Side-chain changes in a minibinder designed against an HTH araC/xylS-type protein

The target is an HTH araC/xylS-type domain-containing protein from Paenibacillaceae.

Target sequence: MPISSLDYVTSVVDFMIEEYTNKLQGYQTILRSRFMELVVQLSRQYEKQERRQGAQSNLMHLAEAISFMEDNYLQPISREEIAAKSNISVRHLNRIFQSYYQTTPFAYLLQLRLEHACRLLKTTNLPISEISFQSGFNDSNYFTRQFTKVFTLSPKAYRKNR

Starting binder sequence: MKLKKLSKEEIEKLLVNFLVSEIKYLVFKYYGGRFYPGNIPFGEAVYYLASMSDEDFVDFVIEFLENFQKFLEKNFGDNPEAQKLLKRLEKL

Here is the predicted structure of the unmutated complex.
């Protein structure tokens, strides 16, 4: 029986809900035993699948890292946070990013922030320092350097040429 | 991406990924991060679950069930088995 089927997981969860609701003597032990059995069985299947499907596993880790960055790029986030959310080491994350995208996670994060800044430059009259801050940078001079490096125009010049 | 438009195989892979990630995250949360560095094999989670106090384990399970409910609502809201389970989960 595949541990990954919705029916199987639903039956385990249903059992645990029933046990918790009734709270008969020893229910905590029964919950622990059943949940630990689920974890052991999932571990056996997941680890074997990961070894056989390493490339597919790397795509899932990569997708999680990208999703986390896309949801959080305006906030201060670290390499360690991105890797932790993806369930891999920083070194592994860097390797799979390089393999699939020819870039680093931090360069990808920078691209997301600069694209957001472009949208603000085109659609608002906010001061350049405010656009920098609202785009996730904590240093407007660094923002201007990176923006100019990528777009070959300063943010001020980019806005004028829109 | 809308998960409810994925193939059965893709949905099952996403369920496994949710379960593994959520269990790892909650073990990390309840052990304070210092004992679970995020890159250890998933199978080592059972060691932490076995060592957990009864109170922490029940809290862990309730939080897991709450997060599983959210996962089901987001991704499987139209599935009959999921709807049955969601009705049970609302009693918690």
């Amino acid at each position: 029986m595949p541990i990954s089927s919705l029916d199987y997981v639903t039956s385990v969860v249903d059992f645990m809900i029933e046990e918790y609701t009734n709270k008969l003597q020893g229910y905590q032990t029964i919950l622990r035993s059943r949940f630990m059995e689920l974890v052991v069985q999932l571990s056996r299947q997941y680890e074997k699948q990961e070894r056989r499907q390493g490339a597919q596993s790397n795509l899932m880790h990569l997708a999680e890292a990208i999703s986390f960055m896309e949801d959080n790029y305006l906030q201060p986030i670290s390499r360690e946070e991105i890797a932790a959310k993806s369930n891999i080491s920083v070194r592994h994350l860097n390797r799979i990013f390089q393999s699939y995208y020819q870039t680093t996670p931090f360069a990808y994060l920078l691209q997301l922030r600069l694209e957001h800044a472009c949208r603000l430059l085109k659609t608002t009259n906010l001061p350049i320092s405010e656009i920098s801050f609202q785009s996730g940078f904590n240093d407007s001079n660094y923002f201007t350097r990176q923006f100019t490096k990528v777009f070959t125009l300063s943010p001020k010049a980019y806005r004028k040429n829109r | 991406m809308k998960l409810k438009k994925l193939s059965k195989e893709e949905i099952e892979k996403l369920l496994v990924n949710f379960l593994v990630s959520e269990i790892k995250y909650l073990v990390f949360k309840y052990y304070g991060g210092r004992f679970y560095p995020g890159n250890i094999p998933f199978g080592e989670a059972v060691y932490y679950l076995a060592s957990m106090s009864d109170e922490d384990f029940v809290d862990f399970v309730i939080e897991f069930l709450e997060n599983f409910q959210k996962f089901l609502e987001k991704n499987f809201g139209d599935n009959p088995e999921a709807q049955k389970l969601l009705k049970r989960l609302e009693k918690l």

Binding has not been measured, and every structure and outcome described here is a computational prediction.

Round 1 changes the binder by E12A+F68I+L85D, and the result is a predicted loss. Binder L85, in helix 4, lies against target T10, V13 and D14, whereas D85 keeps only T10 and brings a negative charge close to D14. In helix 3, I68 holds target V13 but loses V9, while A12 in helix 1 still touches target S4. Charge repulsion and reduced nonpolar contact are both plausible causes. The starting design remains the current lead.

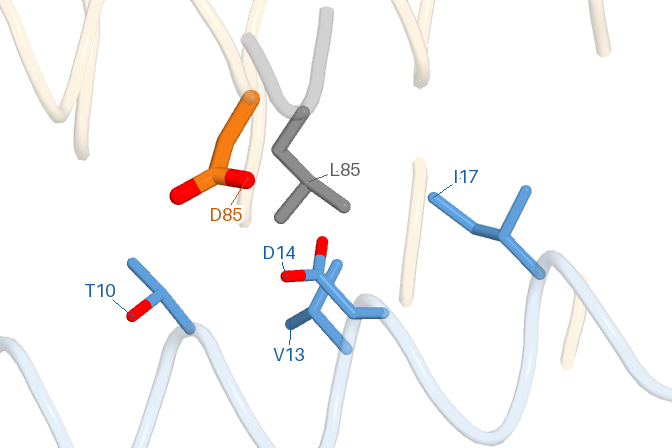
L85D beside target T10, V13, D14 and I17, with the old side chain in gray, the new one in orange and target residues in blue. Dashes in these pictures mark polar contacts in a single prediction; the text counts only contacts that most of the models share.

Round 2 tests F64Y, which ranks about level with the current lead. This helix 3 position rests against target F35 with either ring. Tyrosine preserves the aromatic contact, and its hydroxyl finds no hydrogen bond partner on the target, which may explain why it brings no advantage. F64 stays.

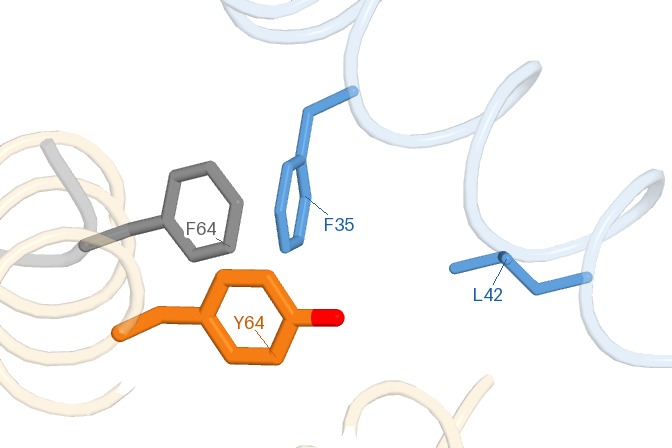
F64Y with target F35 and L42.

In round 3, L15T is computed to be neutral. Binder L15, in helix 1, contacts target L6 and V9, while the smaller, more polar threonine only grazes L6. The lack of a penalty suggests that this nonpolar contact is not essential, or that new contacts from binder V61 to target F35 and binder L92 to target I17 compensate. The change is not kept.

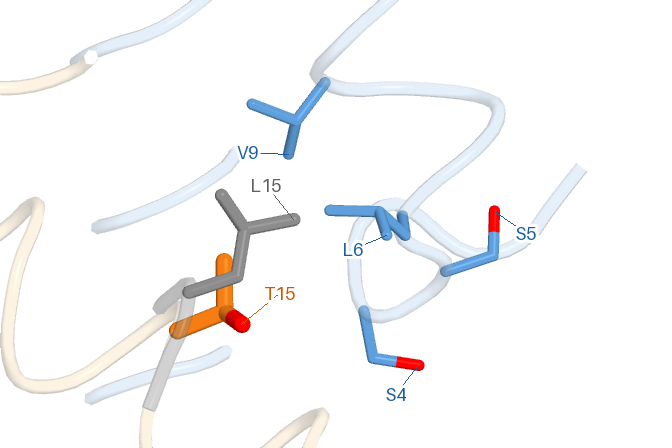
L15T with target S4, S5, L6 and V9.

Round 4 introduces N17Y, a predicted gain. The helix 1 asparagine scarcely reaches target Y46 and M60. Tyrosine lies against target Y46, Q49, L59 and M60 and forms a hydrogen bond with E50. A large ring with a polar tip seems well suited to this mixed surface, covering its nonpolar parts while pairing with the carboxylate. The binder also settles into a different position, in which its N-terminal L3, K4 and L6 meet target Y100 and Y101. The N17Y design becomes the current lead.

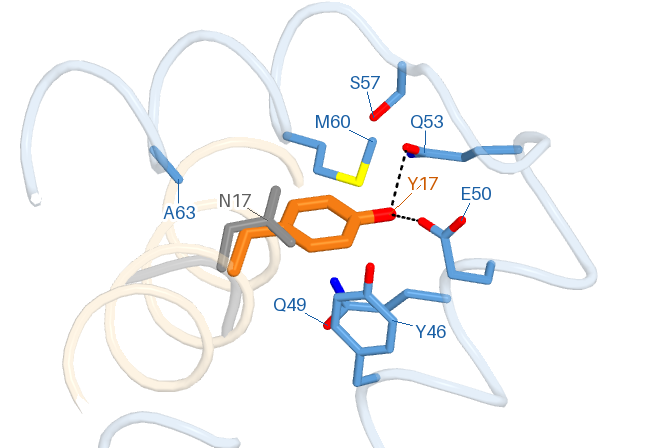
N17Y near target Y46, Q49, E50 and M60, with the old binder superimposed on the new pose.

Round 5 makes the change L3M, which is expected to hurt. Binder L3, in the N-terminal loop, touches both Y101 and Y108 of the target, but methionine retains only Y101. Contacts from binder K4 to target Y100, binder L14 to target L59 and binder F18 to target I66 also disappear. Branched leucine may hold this end of the binder in place better than flexible methionine does. L3 is retained.

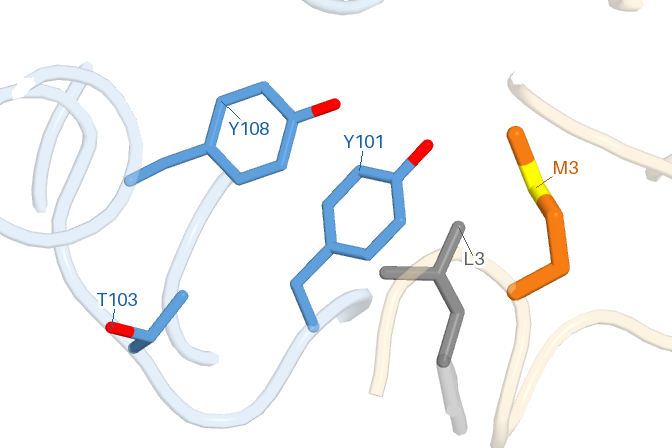
L3M with target Y101, T103 and Y108.

Round 6 combines L49F+F60I+N79G and leaves the ranking essentially unchanged. In helix 2, F49 keeps the leucine's backbone hydrogen bond to target R32 and its contacts with F35 and V39, but loses M36. In helix 3, I60 gives up the phenylalanine's contact with target F35, and G79, in a loop, loses a marginal one with target L6. Other binder residues still cover F35, which perhaps softens the effect. None of these changes is adopted.

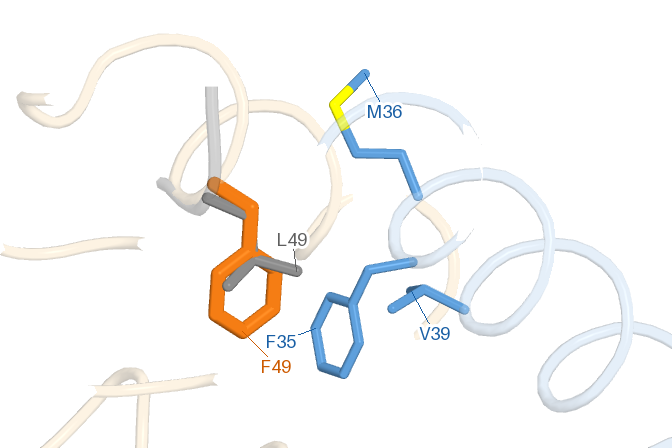
L49F with target F35, M36 and V39.

With E10A+E73V+K74E, round 7 ranks lower. Binder K74, in helix 3, lies along target Y108, Q111 and L112 and forms a salt bridge with E115. E74 loses all of this and sits near the similarly charged target D71. A10 drops the helix 1 glutamate's contacts with target L59 and Y100, and the binder moves, losing N-terminal contacts with target Y100 and Y101. V73 does remove a negative charge near target E115, but any benefit appears to be outweighed. The current lead stands.

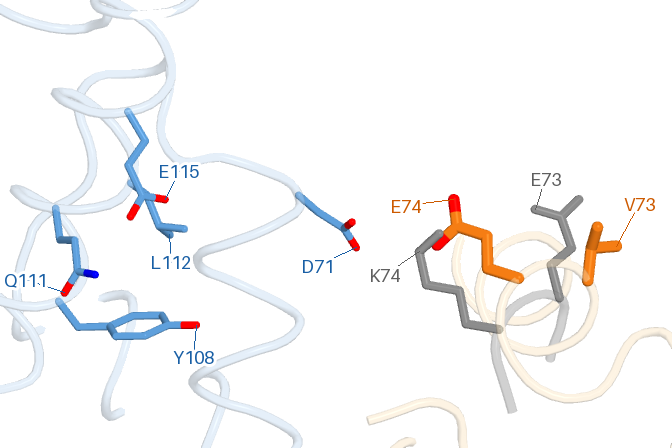
K74E and E73V with target D71, Y108, Q111, L112 and E115.

Round 8, K13S+L15V+F18Y, is computed to be unfavorable. All three positions are in helix 1. S13 keeps the backbone hydrogen bond to target Q49 but lacks the lysine's contacts with Q49 and L59, and V15 touches target L6 but no longer S5. Binder F18 lies against target I66, S67 and E70, whereas Y18 only brushes target E64 and K85. The hydrogen bond from binder Y17 to target E50 is also lost. Since L15T was tolerated earlier, positions 13 and 18 are the likelier causes. The changes are discarded.

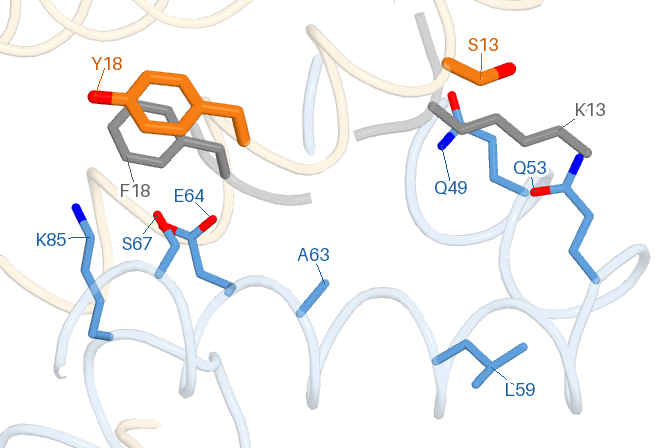
F18Y and K13S with target residues including Q49, L59, E64, S67 and K85.

In round 9, S21E produces a large predicted loss. Binder S21, in helix 1, sits against target E64. The glutamate leaves that contact and makes only a glancing one with target Y46, while binder Y17 loses both its contact with target Q49 and its hydrogen bond to E50. A reasonable inference is that a negative charge is poorly tolerated next to target E64 and that accommodating it disturbs the tyrosine one turn away. S21 remains.

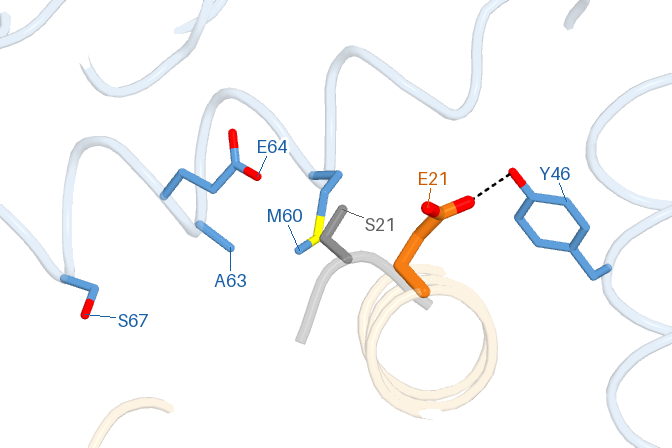
S21E with target Y46, M60, A63, E64 and S67.

Round 10 applies Y17D+F18Y+K74R and ranks below the current lead. The short, charged D17 retains just a trace of contact with target Y46, giving up the tyrosine's broad coverage and its hydrogen bond to target E50. Neither Y18 nor R74 engages the target consistently, even though arginine preserves the positive charge, and the binder is displaced. Removing Y17 is a likely contributor given round 4, but the individual effects cannot be separated. Nothing is carried forward.

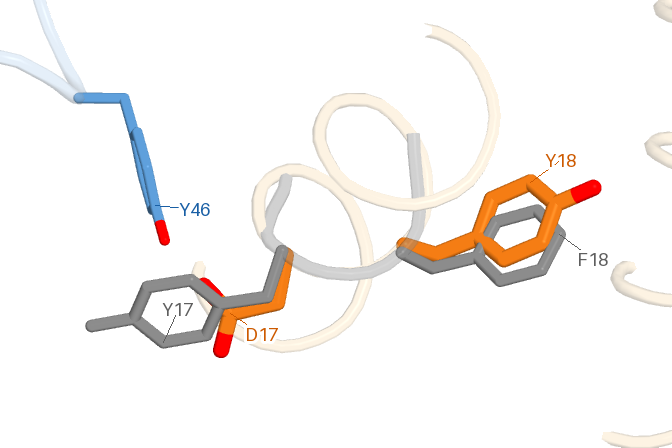
Y17D and F18Y with target Y46, the old binder being superimposed on the new pose.

For round 11, L6M+G43A+R88H gives neither a predicted gain nor a loss. In the N-terminal loop, binder L6 contacts target Y100 and Y101, while M6 only skims L59 and Y100. A43, in helix 2, loses the glycine's faint contact with target S43. In helix 4, H88 still touches target D14 but lacks the arginine's salt bridge to it and its contact with I17. These losses do not readily explain the level outcome. The current lead is unchanged.

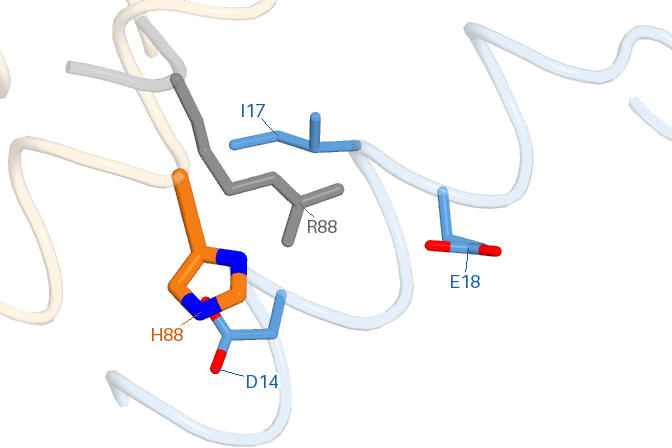
R88H with target D14, I17 and E18.

Round 12 brings V46P+K74M+R88K, which is computed to be favorable. M74 keeps the lysine's contacts with target Y108, Q111 and L112 without the salt bridge to E115, suggesting that an unbranched nonpolar chain is sufficient here. Next to it, binder E73 gains a salt bridge with target R119. K88 preserves the salt bridge to target D14 and the contact with I17. P46, in helix 2, keeps target V39 but releases M36, which binder A50 now touches. No single change can be credited, and all three join N17Y in the current lead.

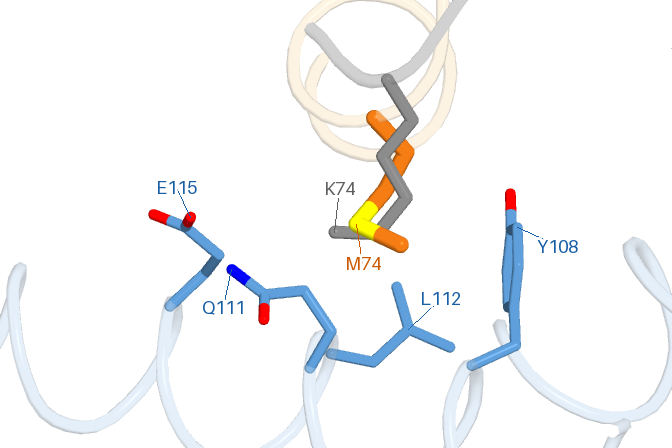
K74M with target Y108, Q111, L112 and E115.

Round 13 tries L3M+K87E+K91R, with no clear effect on the ranking. Binder L3 now contacts target Y101, T103 and Y108, and methionine again keeps only Y101. Binder M1 also loses its contact with target A107 and its backbone hydrogen bond to Q111. Positions 87 and 91, in helix 4, make no lasting target contact before or after. The contacts do not show why L3M is tolerated here and not in round 5, though both the background and the accompanying changes differ. The set is not kept.

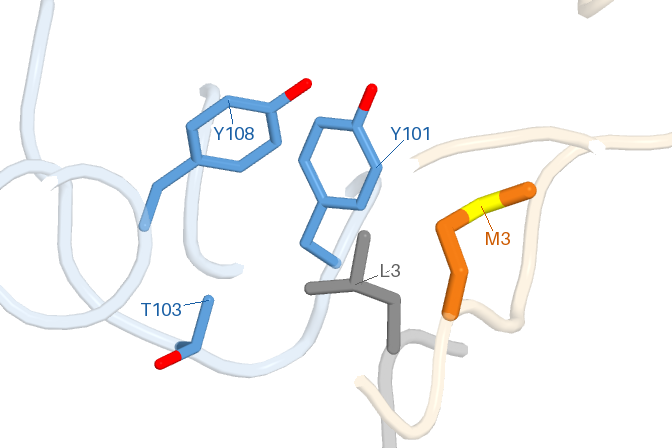
L3M with target Y101, T103 and Y108.

Round 14, F42I+E55D+K91R, is likewise computed to be neutral. Binder F42, in helix 2, spans target V39, L42 and S43, and the smaller isoleucine reaches only S43. Positions 55, in helix 3, and 91 stay clear of the target. New contacts, including a hydrogen bond from binder S21 to target S67, may offset the missing ring. The current lead stays as it is.

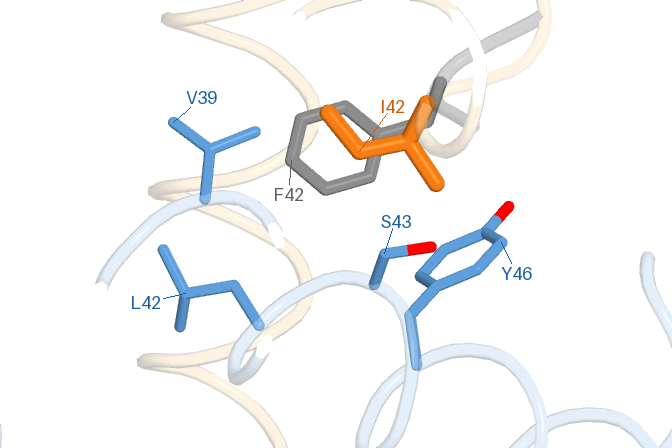
F42I with target V39, L42, S43 and Y46.

In round 15, S21I is expected neither to help nor to hurt. Isoleucine extends the serine's contact with target E64 to take in M60, A63 and S67, yet the added surface brings no predicted advantage. The site evidently has room for a larger side chain, which points to charge, more than size, as the problem with S21E. Serine is retained.

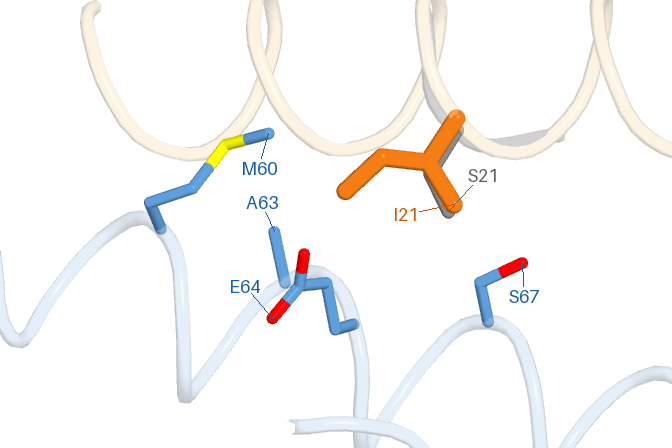
S21I with target M60, A63, E64 and S67.

Round 16 reverses a helix 1 charge with E22K and ranks about the same. Binder E22 forms a hydrogen bond with target S67 but lies close to the negative D71. Lysine bonds to the backbone of S67 and makes salt bridges with target E70 and D71. Exposed salt bridges often contribute little, and the hydrogen bonds from binder Y17 to target E50 and binder M1 to target Q111 are lost, so the effects may cancel. E22 stays.

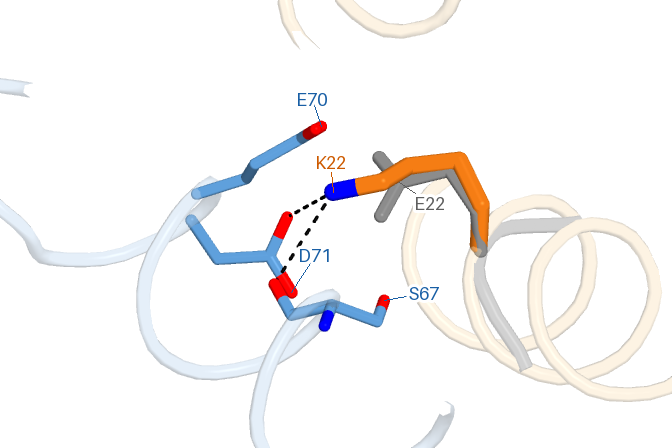
E22K with target S67, E70 and D71.

Round 17 tests K91R alone, and the predicted effect is negligible. Neither side chain at this helix 4 position engages the target, and contacts elsewhere are unchanged, as might be expected when one positive residue replaces another outside the interface. K91 is kept.

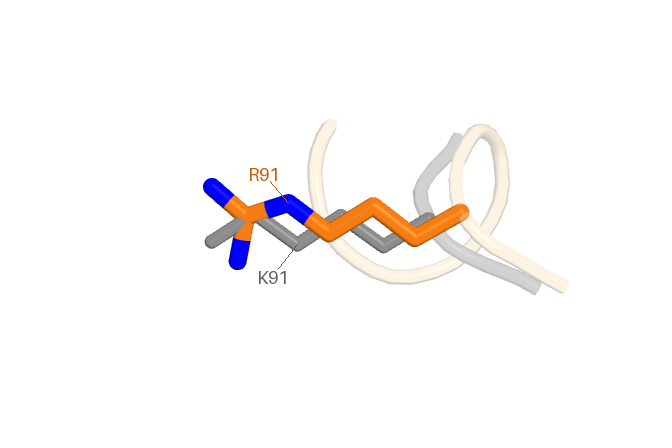
K91R, with no target residue near enough to be drawn.

In round 18, M52L ranks alongside the current lead. This residue, in the loop between helices 2 and 3, forms a hydrogen bond with target R32 through its backbone, and leucine does the same. A main-chain interaction probably depends little on which of these nonpolar side chains is present. The change is not adopted.

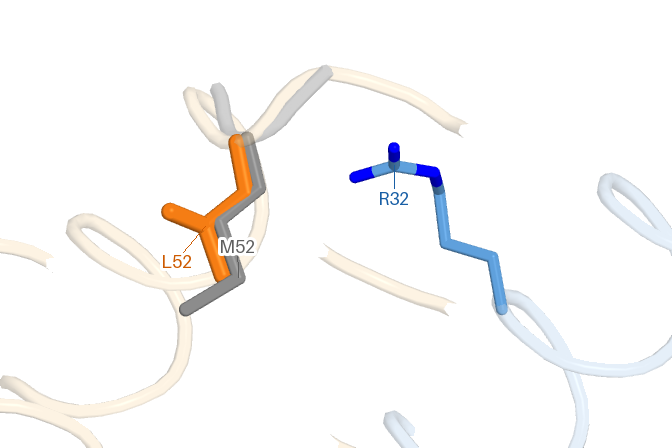
M52L with target R32.

The best design overall is the one from round 12, carrying N17Y+V46P+K74M+R88K. It ranks far higher than the starting design, and its interface is predicted with confidence.

Final binder sequence: MKLKKLSKEEIEKLLVYFLVSEIKYLVFKYYGGRFYPGNIPFGEAPYYLASMSDEDFVDFVIEFLENFQKFLEMNFGDNPEAQKLLKKLEKL

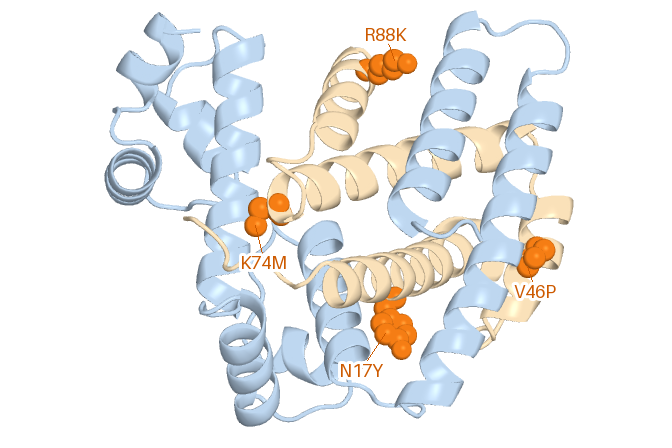
The final complex, with the target in pale blue, the binder in pale orange and the side chains that differ from the start as orange spheres.

The predictions favor, most clearly, a tyrosine at binder position 17 that covers target Y46, Q49, L59 and M60 and bonds to E50. Nearby, they support an uncharged residue at binder position 21 and, less directly, phenylalanine at 18 against target I66. Target Y100, Y101 and Y108 are met by the binder's N-terminal loop, where leucine is the safer choice at position 3. Methionine at binder position 74 suits target Y108, Q111 and L112, although it was tested only alongside P46 and K88.

The rest of the modelled interface is largely nonpolar. Binder I23, F42, L49, F57, F60 and F64 cover the target surface around F35 and V39, while binder L65, F68, L85 and L89 follow target V9, V13 and I17. Several of these positions tolerate other hydrophobic residues, and others are untested. Salt bridges from binder D54, E73 and K88 to target R32, R119 and D14, respectively, complete the interface.

The predictions argue most strongly against glutamate at binder position 21, beside target E64. Acidic residues at binder positions 17, 74 and 85, and tyrosine at 18, also appear only in lower-ranking designs, though always with other changes. Extra contact or additional salt bridges do not by themselves ensure a predicted gain, and conservative changes away from the target offer none.